The target is a CENP-V/GFA domain-containing protein from Pseudomonadota, possibly a single domain of it: MNMYTGSCLCGGVAFEIDGELEPIQVCHCQQCRKAQGTALVTNIPVETTQLRWVRGEDLLKGYESTPGKQRVFCRECGSPVLSRLESLPGVVRIRAGLLNEALVTRPAFHFYVDSACNWWSIDDDLPQYPAGRS

The starting binder is a nanobody (VHH): DVQLQASGGGSVQAGGSLRLSCVASQNDSPPYVMGWYRQVPGSQRERVALIIDTRTEYAGSVEGRFTISRDNAKNSIYLQMNNLKPEDSAVYYCRAIYDFLYWGQGTQVTVSS

Co-folded model of the target and the binder:
Amino acid sequence: MNMYTGSCLCGGVAFEIDGELEPIQVCHCQQCRKAQGTALVTNIPVETTQLRWVRGEDLLKGYESTPGKQRVFCRECGSPVLSRLESLPGVVRIRAGLLNEALVTRPAFHFYVDSACNWWSIDDDLPQYPAGRS
Amino acid sequence: DVQLQASGGGSVQAGGSLRLSCVASQNDSPPYVMGWYRQVPGSQRERVALIIDTRTEYAGSVEGRFTISRDNAKNSIYLQMNNLKPEDSAVYYCRAIYDFLYWGQGTQVTVSS
């Protein structure tokens, strides 16, 4: 039975994910780049029934970057933790970099590549999508 | 909302073949990822096969025996299962990944020795 753990930089927020992880999504949207200060963000979509907060749920703070979209981070250390849409309440997108174990799952595709920065290049052969798909 | 309808299950003797189908309802664009998962009672669902655009991935236990394929015009995927073994008996579920995650209804596959 698969169980993964994750934590923020300071360790104050910790969580567990029960079960297999979905393929990693590589987001190039401008909000992701600004929220994390990076060329891209690697996300794992997780059903909320798989997710359990071990400690520090009270340290989480949300920023509503567009109506109905929350970007959640640890208010003590600033680590981005997840994003969620109010319109999709059963799913969160966990920041893959917070996971503690070696992962079997791998990046599967890039999306929002129309918003990619001009100083970092995709050099894999994964599918690239101009925008999101709902 | 996307709804997934899986079909094609049934009973077969070991060494036989089955073809599963999954049709996604009422959506203008194909998902990022589609796939097949299976579940034996009392166990977690396990991934069997994924298709991402034209790239396919398989669980080691089915590689060389199962083939996933996709028809984007019909928003459908298929799983051709050859050389079936009793260990392949399970409820099979299709999966579609857009920005949100969708499961289909299960279809039972039973392989007798």

Residues are numbered sequentially along each chain, not by an antibody scheme. The site combines acidic target residues (D18, E20, E22, E47), nonpolar ones (P23, P45, L88, V91, F109, F111), the basic R93 and the C-terminal stretch from P127 to S134. The binder meets it with all three CDRs and part of its framework. All structures and binding effects here are computed rather than measured, and may be mistaken.

## Variant 1: D99K and L101K

In CDR3, D99 hydrogen-bonds through its backbone to target R93 and R133, while L101 rests against target P45 and V91. With lysine at both positions, the binder is predicted to bind far more weakly than the start, and it has no reliable placement. A positive charge may be unwelcome near the arginines, on the nonpolar patch, or both.

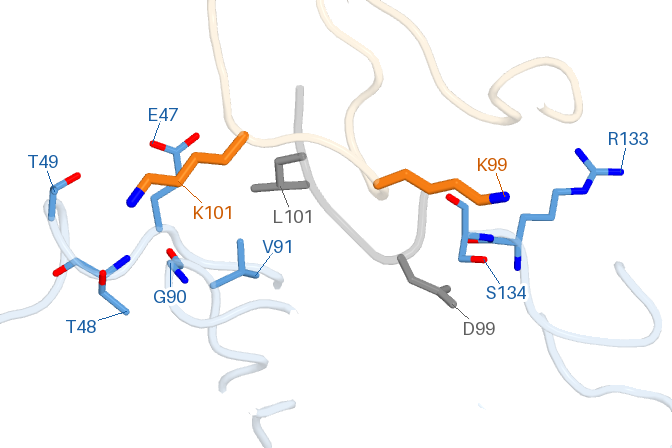
D99K and L101K overlaid on the earlier pose near target E47, V91 and R133, with old side chains gray, new ones orange and target residues blue. The close-ups each come from a single predicted structure, whose polar contacts are dashed; only those that persist from model to model count as bonds in the text.

## Variant 2: S29E, R55K and F100L

S29 in CDR1 grazes target R133, R55 in CDR2 brushes target P107, A108 and L126, and F100 lies against target L88. Predicted binding is essentially unchanged, so the start remains the running best. E29 gains a salt bridge to R133, K55 bonds to the backbone of target D125, and L100 keeps the L88 contact. Exposed polar contacts compete with water, which may explain why they add so little.

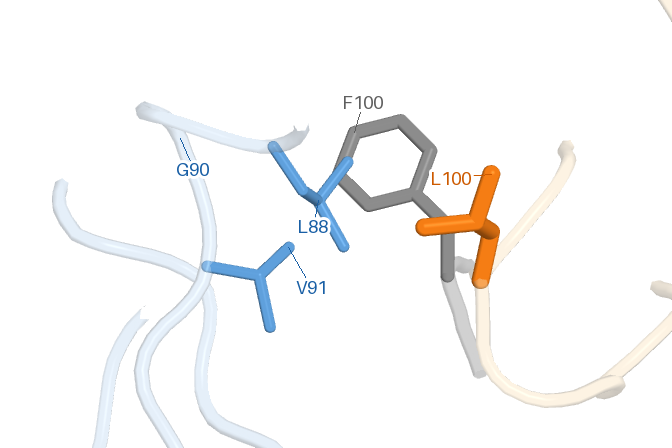
F100L beside target L88, G90 and V91.

## Variant 3: P30N and Y32K

Both CDR1 residues touch and hydrogen-bond to target R133, and Y32 also spreads over target F109, F111, Y129 and G132. The pair is computed to be unfavorable. N30 keeps only its backbone bond, and K32 touches only Y129. The loss of a broad aromatic contact is a plausible cause, though the lost proline may also matter.

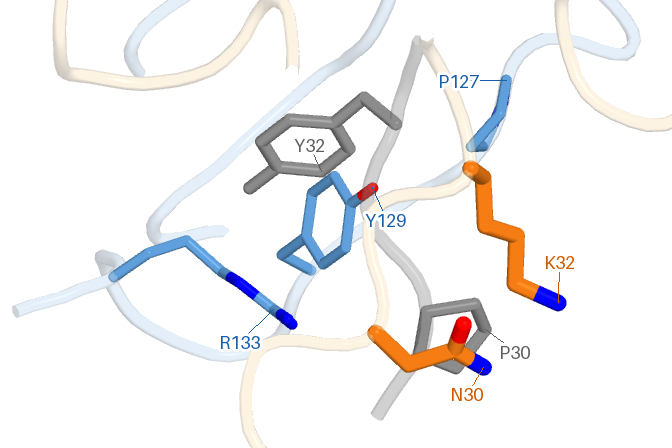
Y32K and P30N near target P127, Y129 and R133, with the old binder overlaid on the new pose.

## Variant 4: D53L and Y98Q

D53 in CDR2 sits against target P127, and Y98 in CDR3 leans on target R133 and S134. This variant is predicted to bind much more weakly, with no dependable pose. Glutamine lacks the flat ring that suits an arginine neighbor, but its effect cannot be separated from the loss of charge at 53.

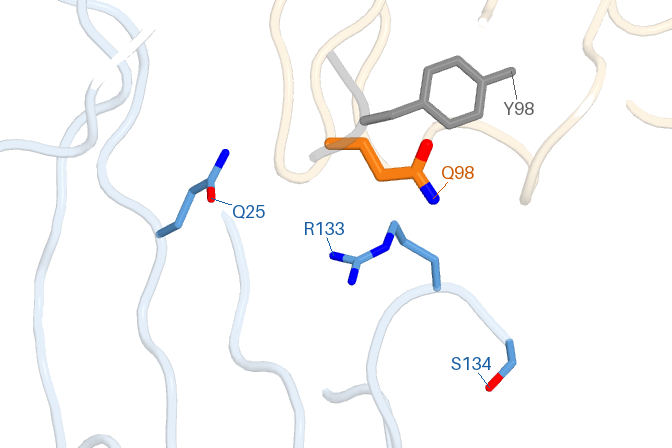
Y98Q near target Q25, R133 and S134.

## Variant 5: I97L and L101D

I97 lightly touches target E22, P23 and Q25, and L101 covers target P45 and V91. The edits are computed to be strongly unfavorable, leaving the binder's position uncertain. Aspartate is the likelier problem, since it would put a negative charge on a nonpolar surface close to target E47.

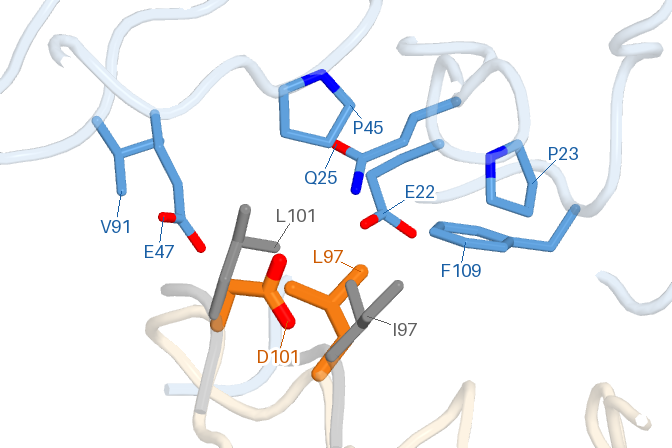
L101D and I97L overlaid on the earlier pose near target E22, P23, P45, E47 and V91.

## Variant 6: N27W, D99W and L101I

N27 in CDR1 just reaches target S134, D99 lies between target R93 and R133, and L101 contacts target P45 and V91. Much weaker binding is predicted, and no convincing complex forms. Two tryptophans add considerable bulk and isoleucine moves the branch point at 101, so any of the three could spoil the fit.

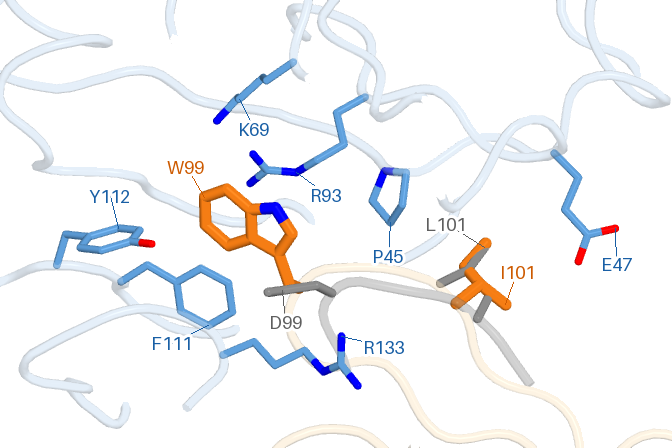
D99W and L101I near target P45, R93, F111 and R133.

## Variant 7: Y32T and Y98E

Y32 covers target F109, F111, Y129 and G132, and both tyrosines touch target R133. Replacing them is computed to be unfavorable. T32 hydrogen-bonds to Y129 and R133, and E98 forms a salt bridge with R133, but binder D99 loses its backbone bond to that arginine. The new polar contacts apparently do not make up for two rings.

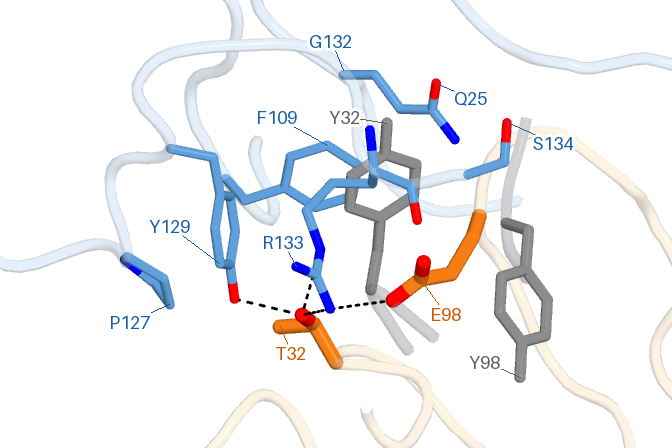
Y32T and Y98E near target F109, Y129, R133 and S134.

## Variant 8: P30L and D53H

P30 holds target R133 by close contact and a backbone hydrogen bond, while D53 meets target P127. The variant is predicted to bind far more weakly and cannot be placed with confidence. Removing proline may loosen CDR1, or histidine may fit poorly beside P127.

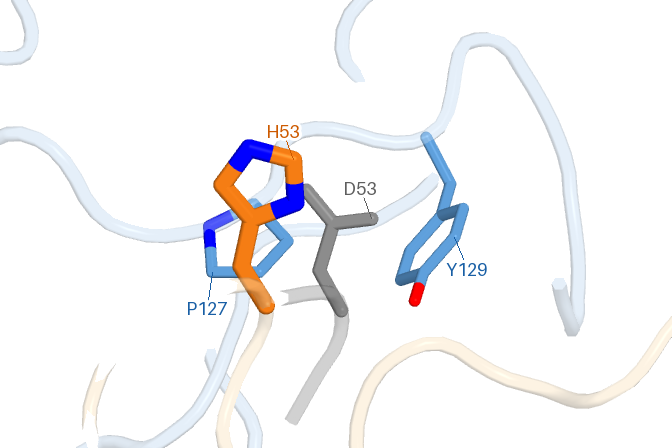
D53H beside target P127 and Y129.

## Variant 9: Y32M, F100M and L101Q

These edits replace Y32 on the target's aromatic patch, F100 on target L88, and L101 on target P45 and V91. Weaker binding is predicted. The binder shifts: M32 only skims target P127 and Y129, M100 moves to target E22 and P45, and Q101 moves to target L88 and P89. Binder P30 and D99 lose their backbone bonds to the target, suggesting that the original side chains help keep the loops aligned.

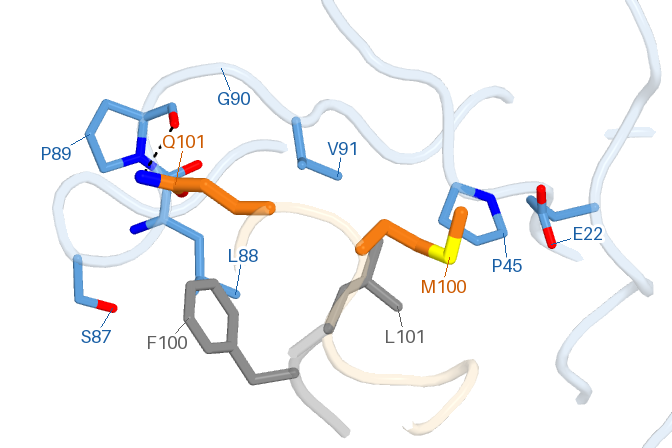
F100M and L101Q near target E22, P45, L88 and P89, with the old binder overlaid on the new pose.

## Variant 10: V33Q, L50I and D53G

V33 touches target F109, L50 touches target P23, and D53 touches target P127. The combination is computed to be unfavorable. In a displaced pose, Q33 grazes target E22, I50 and G53 make no lasting contact, and binder Y32 leaves target F111, Y129 and G132. Giving up three modest contacts together probably lets the binder slide.

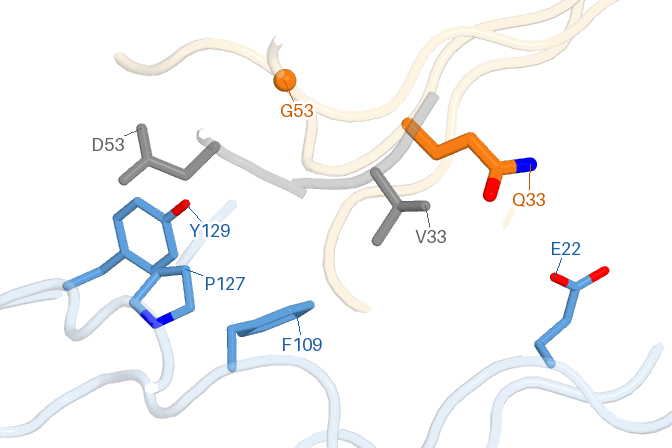
V33Q and D53G near target E22, F109, P127 and Y129.

## Variant 11: P31L, D53M and F100L

P31 has only a glancing contact with target R133, D53 adjoins target P127, and F100 adjoins target L88. The result is computed to be highly unfavorable, without a trustworthy pose. F100L is tolerated in variant 2, so suspicion falls on the lost proline or the methionine at 53.

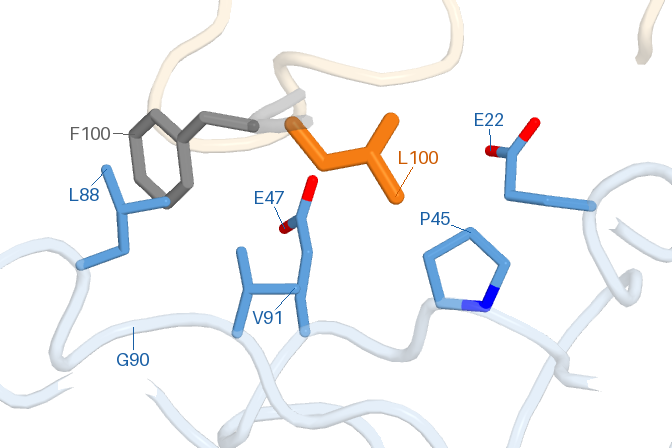
F100L overlaid on the earlier pose near target L88, G90 and V91.

## Variant 12: D99S and F100I

D99 bonds through its backbone to target R93 and R133, and F100 lies on target L88. This variant is predicted to bind more tightly and replaces the start as the running best. S99 keeps the R93 bond and touches target F111, I100 reaches target V91 as well as L88, and binder Y98 gains a backbone bond to target Q25. Smaller side chains may let CDR3 settle closer, though neither edit is tested alone.

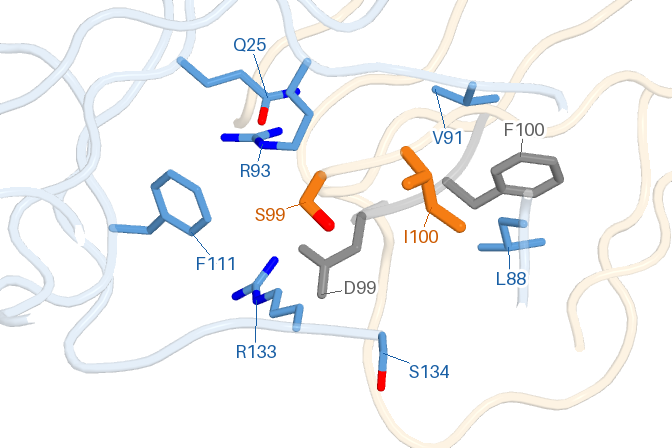
D99S and F100I among target Q25, L88, V91, R93 and F111.

## Variant 13: D53E

D53 rests against target P127. Lengthening it by one carbon is computed to be favorable, and E53 is carried forward. It keeps the P127 contact and adds a hydrogen bond to target Y129. The extra reach probably brings the carboxylate to the tyrosine, a role that the leucine, histidine, glycine and methionine tried earlier may be unable to fill.

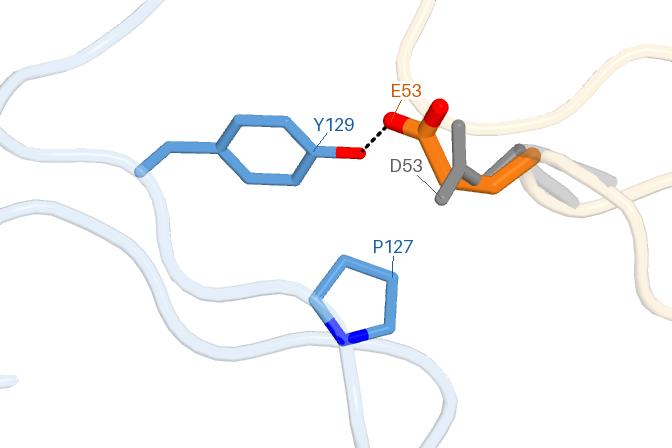
D53E beside target P127 and Y129.

## Variant 14: I52T and L101D

I52 in CDR2 contacts target A108, and L101 still covers target P45 and V91. Relative to variant 13, predicted binding is far weaker and the pose is unresolved. Both edits make a nonpolar contact polar. L101D also appears in variant 5 with the same result, which points toward it without clearing I52T.

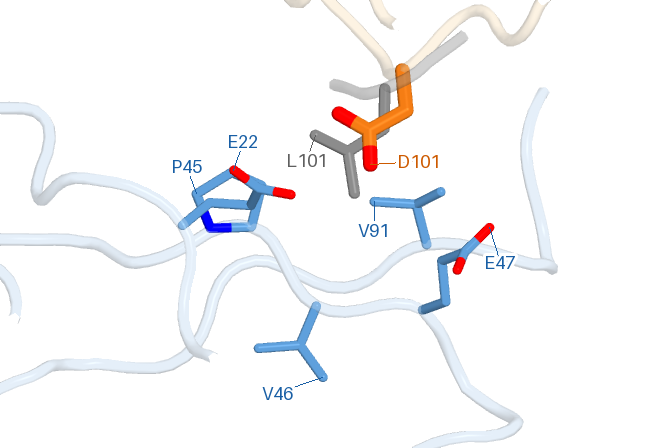
L101D overlaid on the earlier pose near target P45, V46, E47 and V91.

## Variant 15: V33I, Y98F and I100G

V33 touches target F109, Y98 lies along target R133 and S134, and I100 contacts target L88 and V91. Tighter binding is predicted, and all three edits join the running best. I33 extends to target P23, while F98 keeps the tyrosine's contacts without a hydroxyl. G100 gives up most of its contact, but binder L101 now reaches target V46. Better filling at 33 or a more pliable CDR3 could account for the gain.

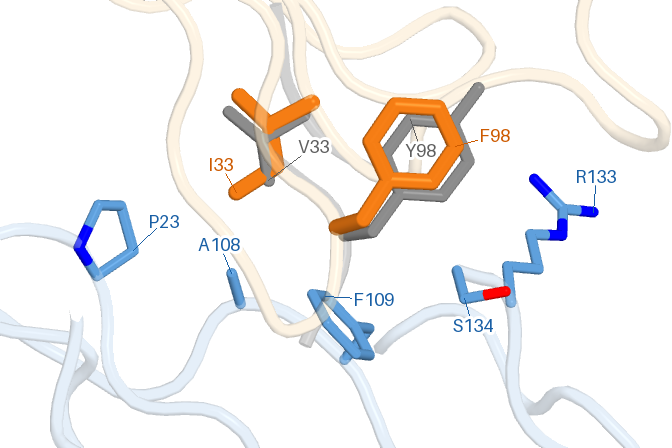
Y98F and V33I near target P23, F109, R133 and S134.

## Variant 16: S29R, Y32F and Y102H

S29 now touches target R133, Y32 lies on the aromatic patch and bonds to the R133 backbone, and Y102 brushes target L88. The variant is predicted to bind much more weakly than variant 15. R29 bonds to target S134 but brings a positive charge close to R133. F32 loses the hydrogen bond and some of the patch, H102 makes no stable contact, and binder S99 loses its bond to target R93. Repulsion and the missing hydroxyl are both plausible causes.

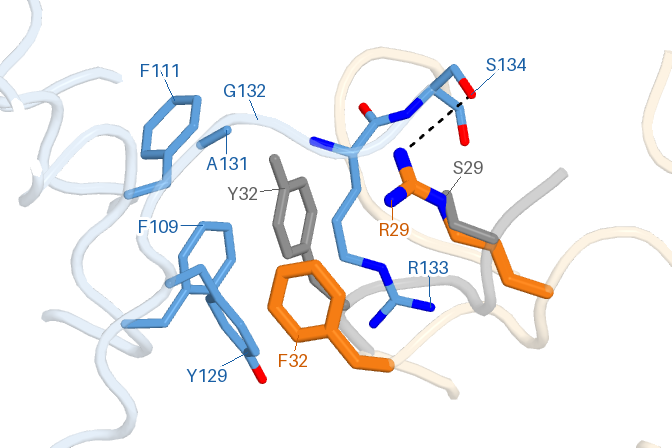
Y32F and S29R near target F109, F111, Y129, R133 and S134.

## Variant 17: L101V

L101 fits against target P45, V46 and V91. Shortening it to valine is computed to be strongly unfavorable. V101 only skims target P45, E47 and V91. This single edit suggests that the patch needs leucine's reach and shape as well as nonpolar character, consistent with the poor results of every variant carrying lysine, aspartate, glutamine or isoleucine here.

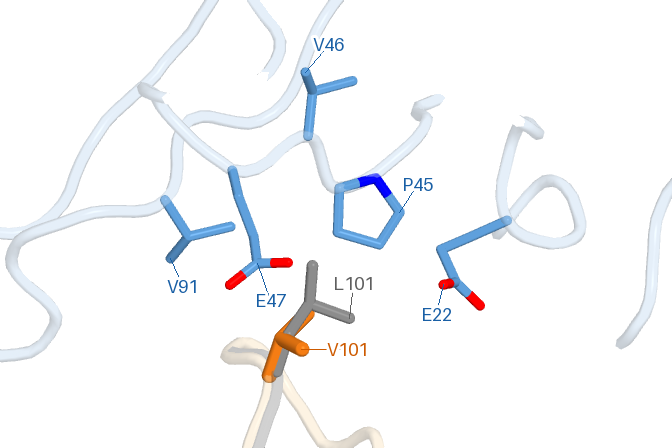
L101V near target P45, V46, E47 and V91.

## Variant 18: S29G and S99T

S29 lies against target R133, and S99 bonds through its backbone to target R93. The pair is predicted to bind more tightly than variant 15, and both edits are kept. T99 retains that bond, touches target L88, and hydrogen-bonds to the backbones of target R133 and S134. G29 hardly touches the target, but binder N27 gains a bond to R133, and binder P30 reaches target Y129 and G132. Binder Y32 leaves the aromatic patch, which F98 now covers. Threonine's added contacts and a more flexible CDR1 may both contribute.

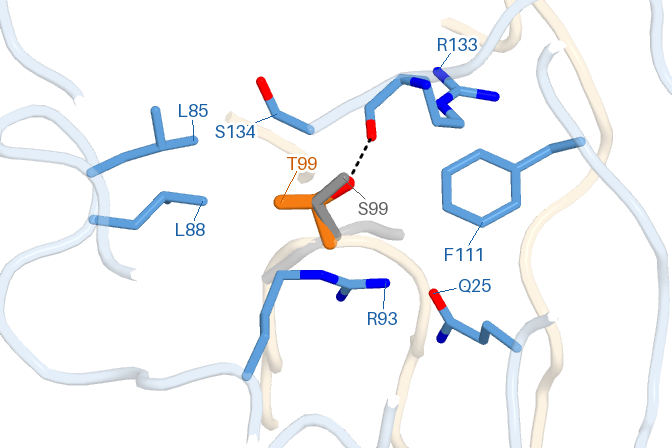
S99T among target L88, R93, R133 and S134.

## What the target wants

The best design overall is variant 18: DVQLQASGGGSVQAGGSLRLSCVASQNDGPPYIMGWYRQVPGSQRERVALIIETRTEYAGSVEGRFTISRDNAKNSIYLQMNNLKPEDSAVYYCRAIFTGLYWGQGTQVTVSS

It carries S29G, V33I, D53E, Y98F, D99T and F100G. It is predicted to bind far more tightly than the start, with a confidently modelled interface.

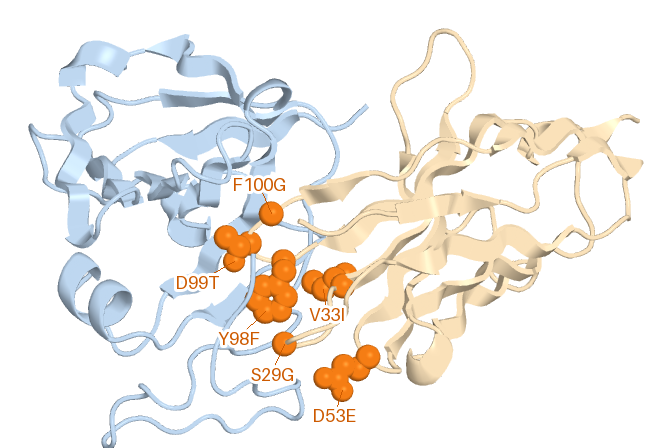
The final complex, with the target pale blue, the binder pale orange and side chains that differ from the start as orange spheres.

The predictions favor leucine at binder position 101, against target P45, V46 and V91, and glutamate at 53, within reach of target Y129. These two preferences rest on single edits. From combined edits, they favor an aromatic ring at 98 over target F109, F111 and Y129, a small hydroxyl-bearing residue at 99 between target R93 and the C-terminus, and a branched nonpolar residue at 33. Positions 29 and 100 can do without a side chain.

Binder P30, P31 and Y32 are best kept around target Y129 and R133, as are L50 and I52 on target P23 and A108, although none is edited alone. Binder Y37, Q44, R47, R95 and W103 supply hydrogen bonds and salt bridges to the target's acidic residues and remain untested.

The predictions argue against shortening, reshaping or adding polarity at 101. Less conclusively, they argue against bulk at 99, positive charge near target R133, and trading the rings at 32 and 98 for polar side chains.